# Designing a nanobody against an actinomycete protein

The target is a pyridoxamine 5'-phosphate oxidase N-terminal domain-containing protein from Actinomycetes.

Target sequence: MARLTDEVRRLFDDKNFAVLSTVEPDGAPHSTVVWVKRDEDDLLFALPRSRRKTANLYRDPRVSVAIFDPAGPYESVQVQGVAALQDDPDGTLIDELSHEYTGGPYPGFAGPNPEWVIARVTVEKVFSPWPA

Starting nanobody, numbered sequentially along the chain: QVQLQESGGGLVQAGGSLKLSCTASGLTLSLIDTGWFRQIARKKREFVASISGDDDGMNYLDSVKGRFIISRDDAKNTLYLQMNSLKPEDTAVYYCAALAIPIGGGKFTALDYWGQGTQVTVSS

This is the structural model for those sequences.
Amino acid sequence: MARLTDEVRRLFDDKNFAVLSTVEPDGAPHSTVVWVKRDEDDLLFALPRSRRKTANLYRDPRVSVAIFDPAGPYESVQVQGVAALQDDPDGTLIDELSHEYTGGPYPGFAGPNPEWVIARVTVEKVFSPWPA
Amino acid sequence: QVQLQESGGGLVQAGGSLKLSCTASGLTLSLIDTGWFRQIARKKREFVASISGDDDGMNYLDSVKGRFIISRDDAKNTLYLQMNSLKPEDTAVYYCAALAIPIGGGKFTALDYWGQGTQVTVSS
């Protein structure tokens, strides 16, 4: 379990968009742009159960997460870790993330019953432009 | 500049069909979550159908499953809704929507973009 420095924490706290990469059944990476919440040294993602990335994580919990601030493109970070999945039947995390990122409730693009899941990533390695 | 423009609405008899189109500029629809929502008079806007940006998975409101088909033409950057076996209860203003990420030099804000809507009226 790695500790996140203040510079890395700022990137995850500033409503930047993260790239979440998961492992496909054939070993290929699958990457999507997502919202992220930091909880201490863990990273949280709200995922509908039926999405490919969610199925990937149930099979293989390894993740890579990349994030940067486009206003300062040399401030990019990659982390590697493992995800633990937890049901969120009330959609508490997606609602929080939507308010943070859009200023309002989630618009419902995942359909009427997405069966929300929280992916909690325990960070194992941090690759950043700043000294540890 | 981001713009979503719906077309294809109109008046149709119950049991008939319509195909809605939504052409986007300033967004690449294949990279983001997109969908159709509708506003029945004096009700909250409701979800109708969507295509996921990450795996092209499709979701439908239960009451339209088997009757409505969402699709996307990536070359034309256009989202479609084929509406078959239309019922008077389907009468609504239909909106194309996308959940996009603005690219710029400042802080990011995710924005949900919406078209102006197209009226679908189904007569009995």

All structures here, and all verdicts on binding, are computed rather than measured.

Step 1. What happens when the binder takes Asp55 to Glu, Phe108 to Asn and Thr109 to Ile? Prediction: binding is greatly impaired, and the starting design remains the incumbent. Asp55 hydrogen-bonds to the backbone of target Arg52, Phe108 rests on target Phe17 and Pro70, and Thr109 only grazes the surface. Polar Asn may suit that greasy patch poorly, but the variant cannot be placed reliably, so the cause is uncertain.

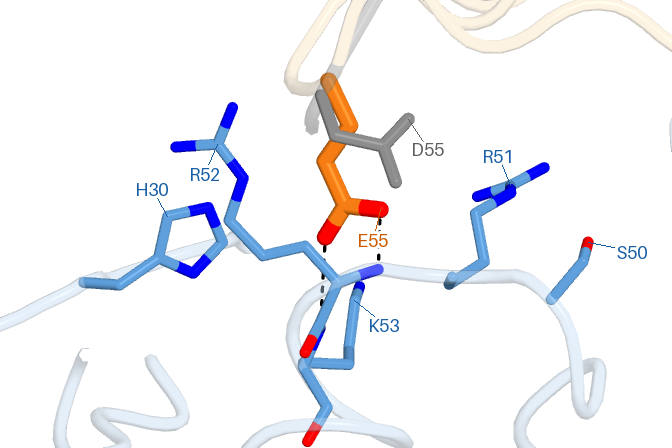
Asp55 to Glu near target Arg51, Arg52 and Lys53, with the old side chain gray, the new one orange and target residues blue. Here and below, any dashes link polar atoms that lie close in one sampled model; the text counts only contacts that most of the models share.

Step 2. How do Asp33 to Tyr and Asp55 to Tyr fare? Prediction: the variant is far less likely to bind, and no dependable complex emerges. Tyr cannot reproduce Asp33's salt bridge to target Arg51, and trading two small acids for bulky rings plausibly mismatches this positively charged region.

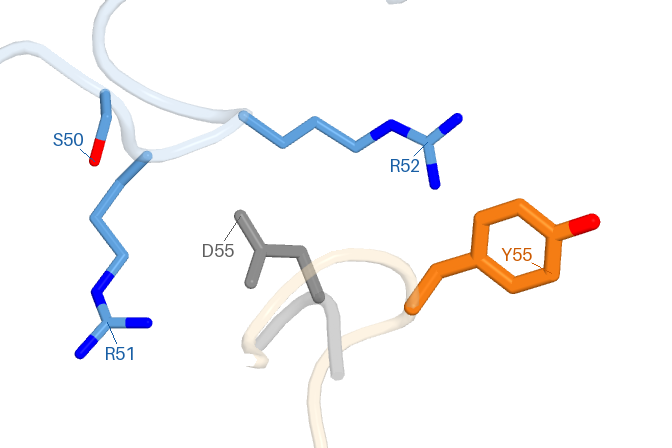
Asp55 to Tyr beside target Ser50, Arg51 and Arg52.

Step 3. What comes of Ile101 to Met with Asp112 to Val? Prediction: the pair is advantageous, and both replacements enter the incumbent. Met101 keeps Ile's contacts with target Phe17 and Val33. Val112 still meets target Pro107 and adds target Phe109, nonpolar partners that probably suit it better than they suit an acid. Binder Thr109 also gains a hydrogen bond to the backbone of target Lys15.

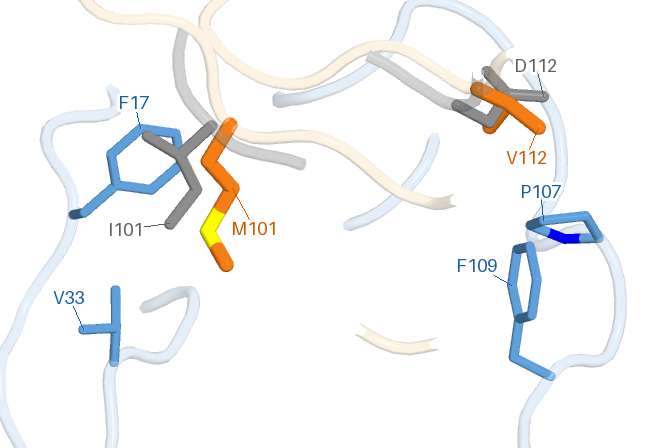
Ile101 to Met and Asp112 to Val with target Phe17, Val33, Pro107 and Phe109.

Step 4. What about Gly35 to Asp, Asp54 to Ser and Phe108 to Met? Prediction: this is a poorer binder in the model. Ser54 forfeits the salt bridges to target Arg51 and Lys53. Met108 finds no stable partner, whereas the incumbent's Phe now lies against target Tyr101, Thr102 and Gly103. The binder shifts, and Asp35 presses a charge against target Phe109 while binder Asp33 and Phe47 leave that ring. Any of these could contribute.

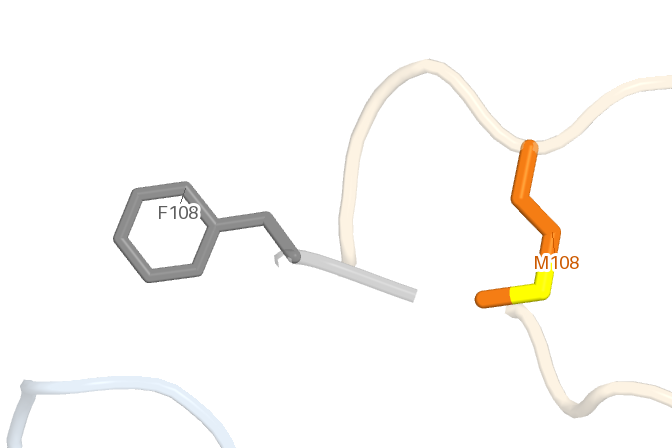
Phe108 to Met, with the old binder overlaid on the new pose.

Step 5. What is the effect of Ser52 to Ala and Phe108 to Ala? Prediction: they are tolerated, but the incumbent stays. Ala52 still touches target Arg51 without Ser's hydrogen bond, and Ala108 settles by target Asn16 and Phe17. Binder Thr109 loses its hydrogen bonds, perhaps offset by Met101 reaching target Trp35.

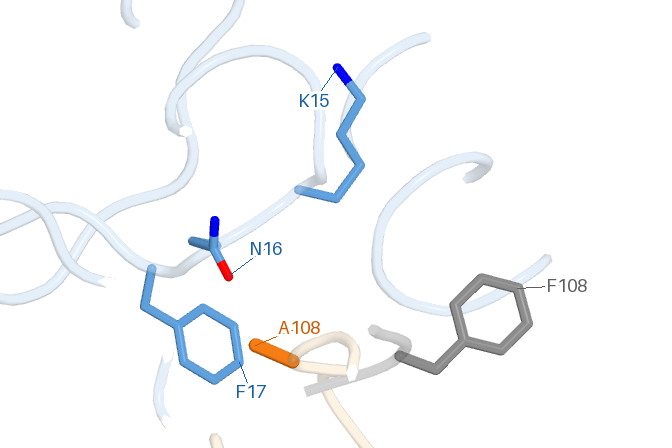
Phe108 to Ala near target Lys15, Asn16 and Phe17, with the old binder overlaid on the new pose.

Step 6. How does the binder respond to Ser52 to Arg, Asp55 to His and Leu99 to Trp? Prediction: the set is highly damaging, leaving no trustworthy pose. Ser52 and Asp55 hydrogen-bond to target Arg51 and Arg52, respectively, so a more positive loop may be repelled. Trp may also overfill Leu99's space by target Trp35 and Phe109.

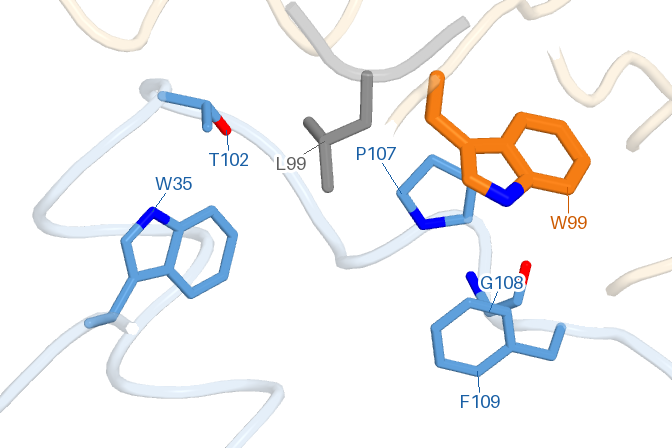
Leu99 to Trp among target Trp35, Pro107 and Phe109.

Step 7. Where do Ser52 to Asp and Pro102 to Tyr lead? Prediction: binding improves, and both are carried forward. Asp52 turns a hydrogen bond with target Arg51 into a salt bridge, while Tyr102 merely brushes target Phe17, where Pro had no lasting contact. Binder Phe108 moves onto target Asn16 and Phe17. Charge pairing is the likelier explanation, though neither replacement is tested alone.

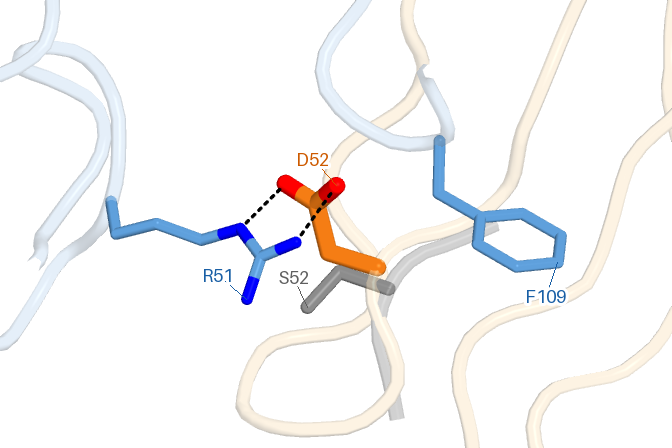
Ser52 to Asp with target Arg51 and Phe109.

Step 8. What do Phe108 to Ile and Ala110 to Leu do? Prediction: they make a much poorer binder. Phe108 spans target Asn16, Phe17, Phe68 and Pro70, of which Ile keeps only Phe17. Leu110 retains target Phe17 and Trp35 but loses target Tyr101. Reduced coverage at one position and crowding at the other may both matter.

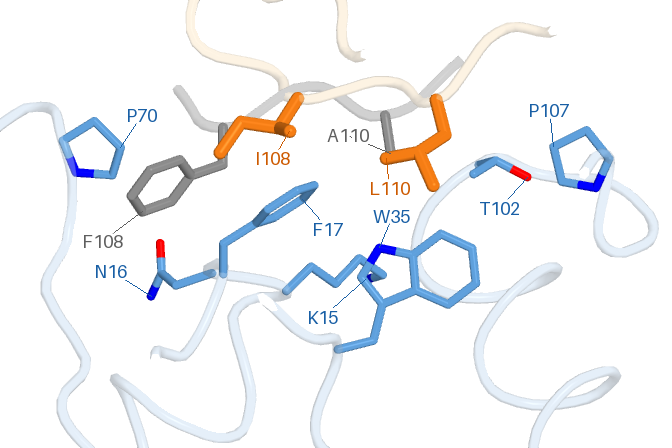
Phe108 to Ile and Ala110 to Leu near target Phe17, Trp35 and Pro70.

Step 9. And Ser50 to Arg with Ala110 to Gly? Prediction: binding becomes far less likely, with no reliable docked arrangement. Binder Ser50 hydrogen-bonds to the backbone of target Phe109, a close approach that long Arg probably cannot match. Gly removes the methyl group that binder Ala110 sets against target Phe17, Trp35 and Tyr101.

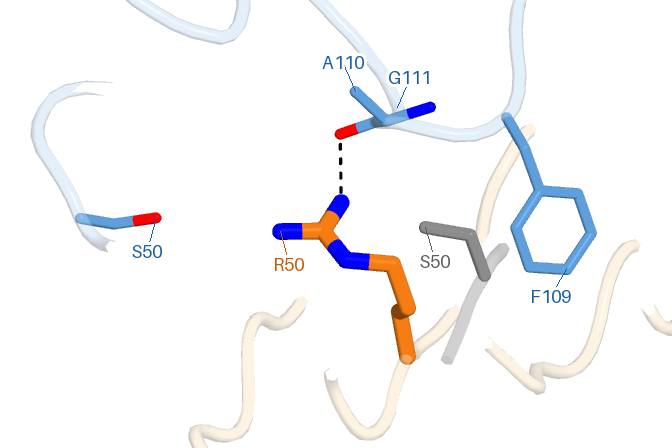
Binder Ser50 to Arg beside target Phe109, Ala110 and Gly111.

Step 10. How do Phe108 to Pro and Ala110 to Ser compare with the incumbent? Prediction: binding is about the same, and neither is adopted. Pro108 keeps target Asn16, Phe17 and Pro70 but not Phe68. Ser110 gives up target Phe17 and hydrogen-bonds to target Trp35, so gains and losses may cancel.

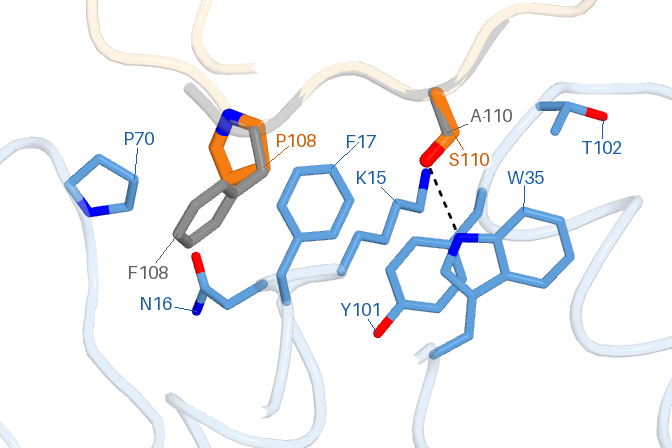
Phe108 to Pro and Ala110 to Ser with target Phe17, Trp35, Pro70 and Tyr101.

Step 11. What follows from Phe108 to Trp and Ala110 to Gly? Prediction: the pair is severely damaging. Trp108 preserves Phe's contacts and adds a hydrogen bond to the backbone of target Phe68. Gly110, however, scarcely reaches the target, and binder Phe47 and Ser50 stop packing against target Phe109. The missing methyl is a reasonable suspect, as in step 9, although Trp's bulk may contribute.

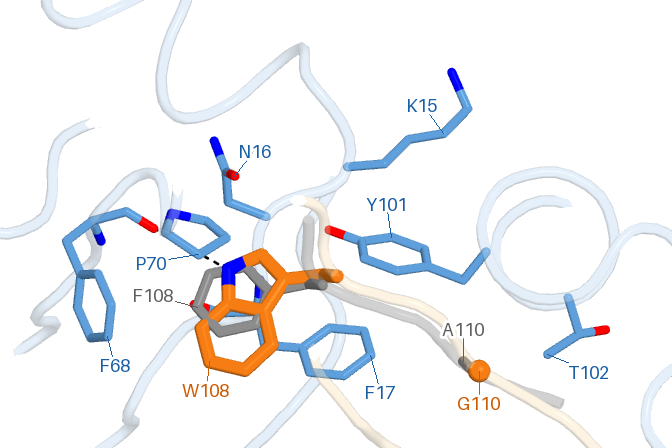
Phe108 to Trp and Ala110 to Gly near target Phe17, Phe68, Pro70 and Tyr101.

Step 12. What results from Asn59 to Trp, Ala98 to Val and Ala110 to Ser? Prediction: the trio is neutral, so the incumbent stands. Position 59 exchanges target Ala110 for target Ser50, and position 98 stays at the fringe of target Phe109. Ser110 again bonds to target Trp35. Elsewhere, binder Asp55 gains a salt bridge to target Arg52 while Asp54 loses packing, possibly an even trade.

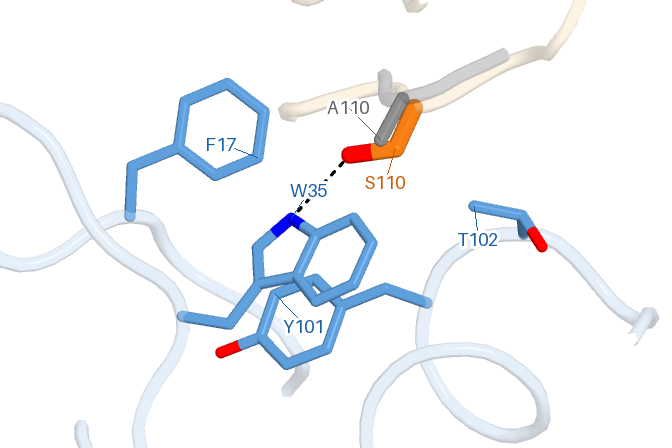
Ala110 to Ser among target Phe17, Trp35, Tyr101 and Thr102.

Step 13. What about Thr109 to Ile, Ala110 to Ser and Leu111 to Phe? Prediction: this is a better binder in the model, and it becomes the incumbent. Ser110 supplies the hydrogen bond to target Trp35 that Ala cannot. Positions 109 and 111 only skim target Phe17 and Thr102, respectively, before and after. Since Ser110 also appears in neutral variants, the contacts do not fully explain the gain.

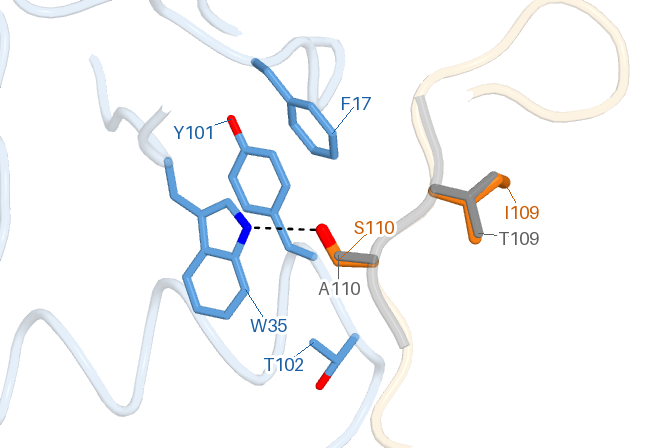
Ala110 to Ser and Thr109 to Ile with target Phe17, Trp35, Tyr101 and Thr102.

Step 14. How do Asp54 to Glu and Met58 to Ile fare? Prediction: both are tolerated without displacing the incumbent. Glu54 preserves the salt bridges to target Arg51 and Lys53, adding hydrogen bonds to target His30 and the Lys53 backbone. Position 58 makes no consistent contact either way. Charge seems to matter more than length at 54.

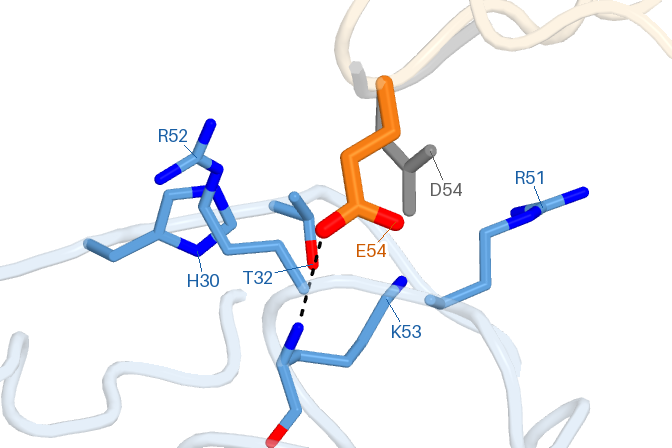
Asp54 to Glu near target His30, Thr32, Arg51 and Lys53.

Step 15. What happens with Asp52 to Arg and Phe108 to Tyr? Prediction: binding is sharply impaired. Binder Arg52 puts a positive charge beside target Arg51, where Asp formed a salt bridge. Tyr108 loses target Asn16 but keeps Phe's other partners, which makes repulsion the more plausible cause.

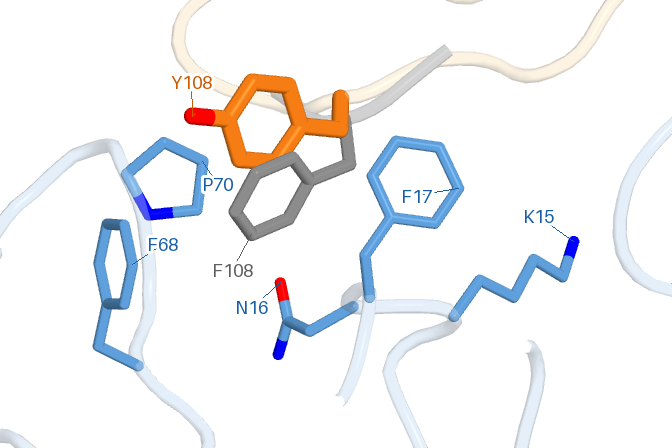
Phe108 to Tyr with target Asn16, Phe17, Phe68 and Pro70.

Step 16. What is the effect of Asp55 to Glu with Phe108 to Pro? Prediction: binding is essentially unchanged, and the incumbent holds. Glu55 keeps the hydrogen bond to target Arg52's backbone and adds packing there and on target Arg51, though binder Asp33 loses its salt bridge. Pro108 swaps target Phe68 for Lys15. This suggests that Glu55 alone does not account for step 1.

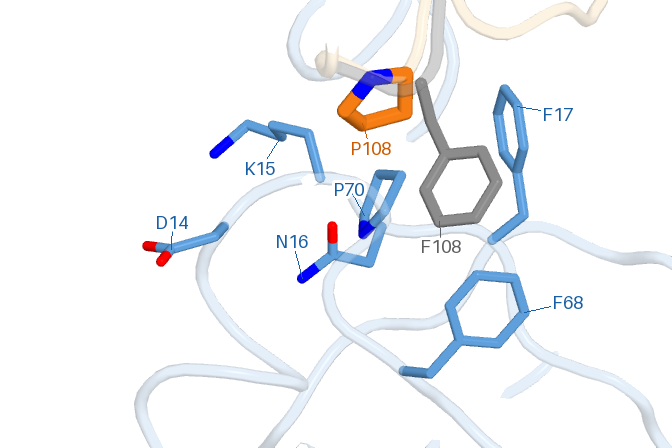
Phe108 to Pro beside target Lys15, Asn16, Phe17 and Pro70.

Step 17. Where do Leu99 to Ala and Phe108 to Ile lead? Prediction: the variant is much less likely to bind and is set aside. Ala99 still meets target Phe109 but no longer reaches target Trp35, and Ile108 drops target Asn16 and Phe68. A new salt bridge from binder Lys107 to target Asp69 apparently cannot repay the lost packing.

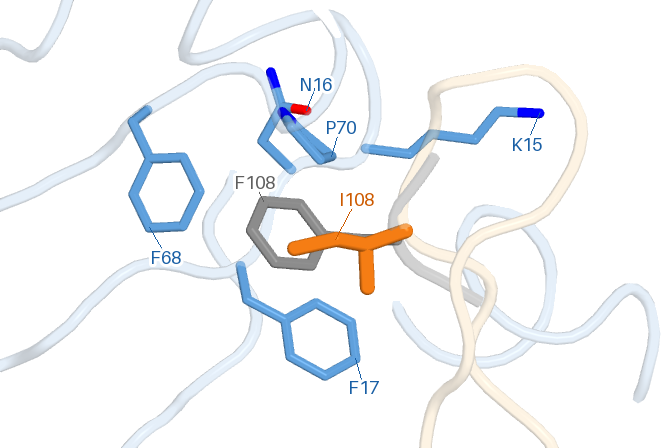
Phe108 to Ile near target Asn16, Phe17, Phe68 and Pro70.

The best design comes from step 13 and is a far better predicted binder than the start, with a confidently modelled interface. It carries Ser52 to Asp, Ile101 to Met, Pro102 to Tyr, Thr109 to Ile, Ala110 to Ser, Leu111 to Phe and Asp112 to Val.

Final sequence: QVQLQESGGGLVQAGGSLKLSCTASGLTLSLIDTGWFRQIARKKREFVASIDGDDDGMNYLDSVKGRFIISRDDAKNTLYLQMNSLKPEDTAVYYCAALAMYIGGGKFISFVYWGQGTQVTVSS

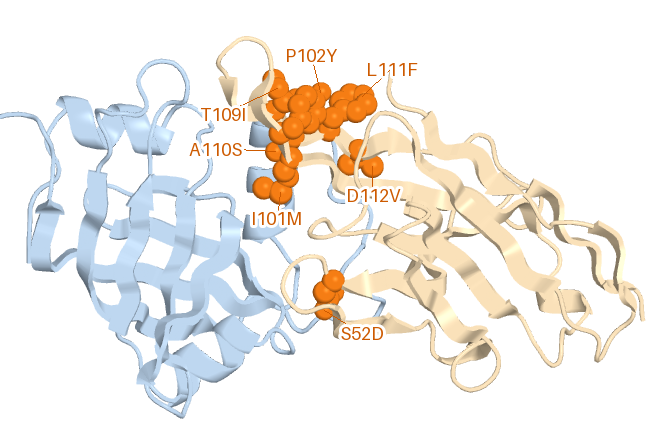
The final complex, with the target pale blue, the binder pale orange and side chains that differ from the start as orange spheres.

What does this target want from a binder? Replacements always come in groups here, so lessons about single positions are inferences. Facing target Arg51, Arg52 and Lys53, the predictions favor acids at binder positions 33, 52, 54 and 55, with Glu acceptable at 54 or 55. Around target Pro107 and Phe109, they favor a largely nonpolar surface of binder Phe37, Phe47, Ala97, Leu99, Val112 and Trp114, with small Ser50 bonding to the target backbone.

Near target Phe17 and Trp35, the predictions favor nonpolar Met at binder position 101 and a small side chain, Ser or Ala, at 110. Phe at 108 covers the patch out to target Pro70, though Pro and Ala appear in tolerated variants. They argue against Arg at 50 or 52, aromatic rings at 33 or 55, a much larger or smaller residue at 99, Ile at 108, and Gly or Leu at 110.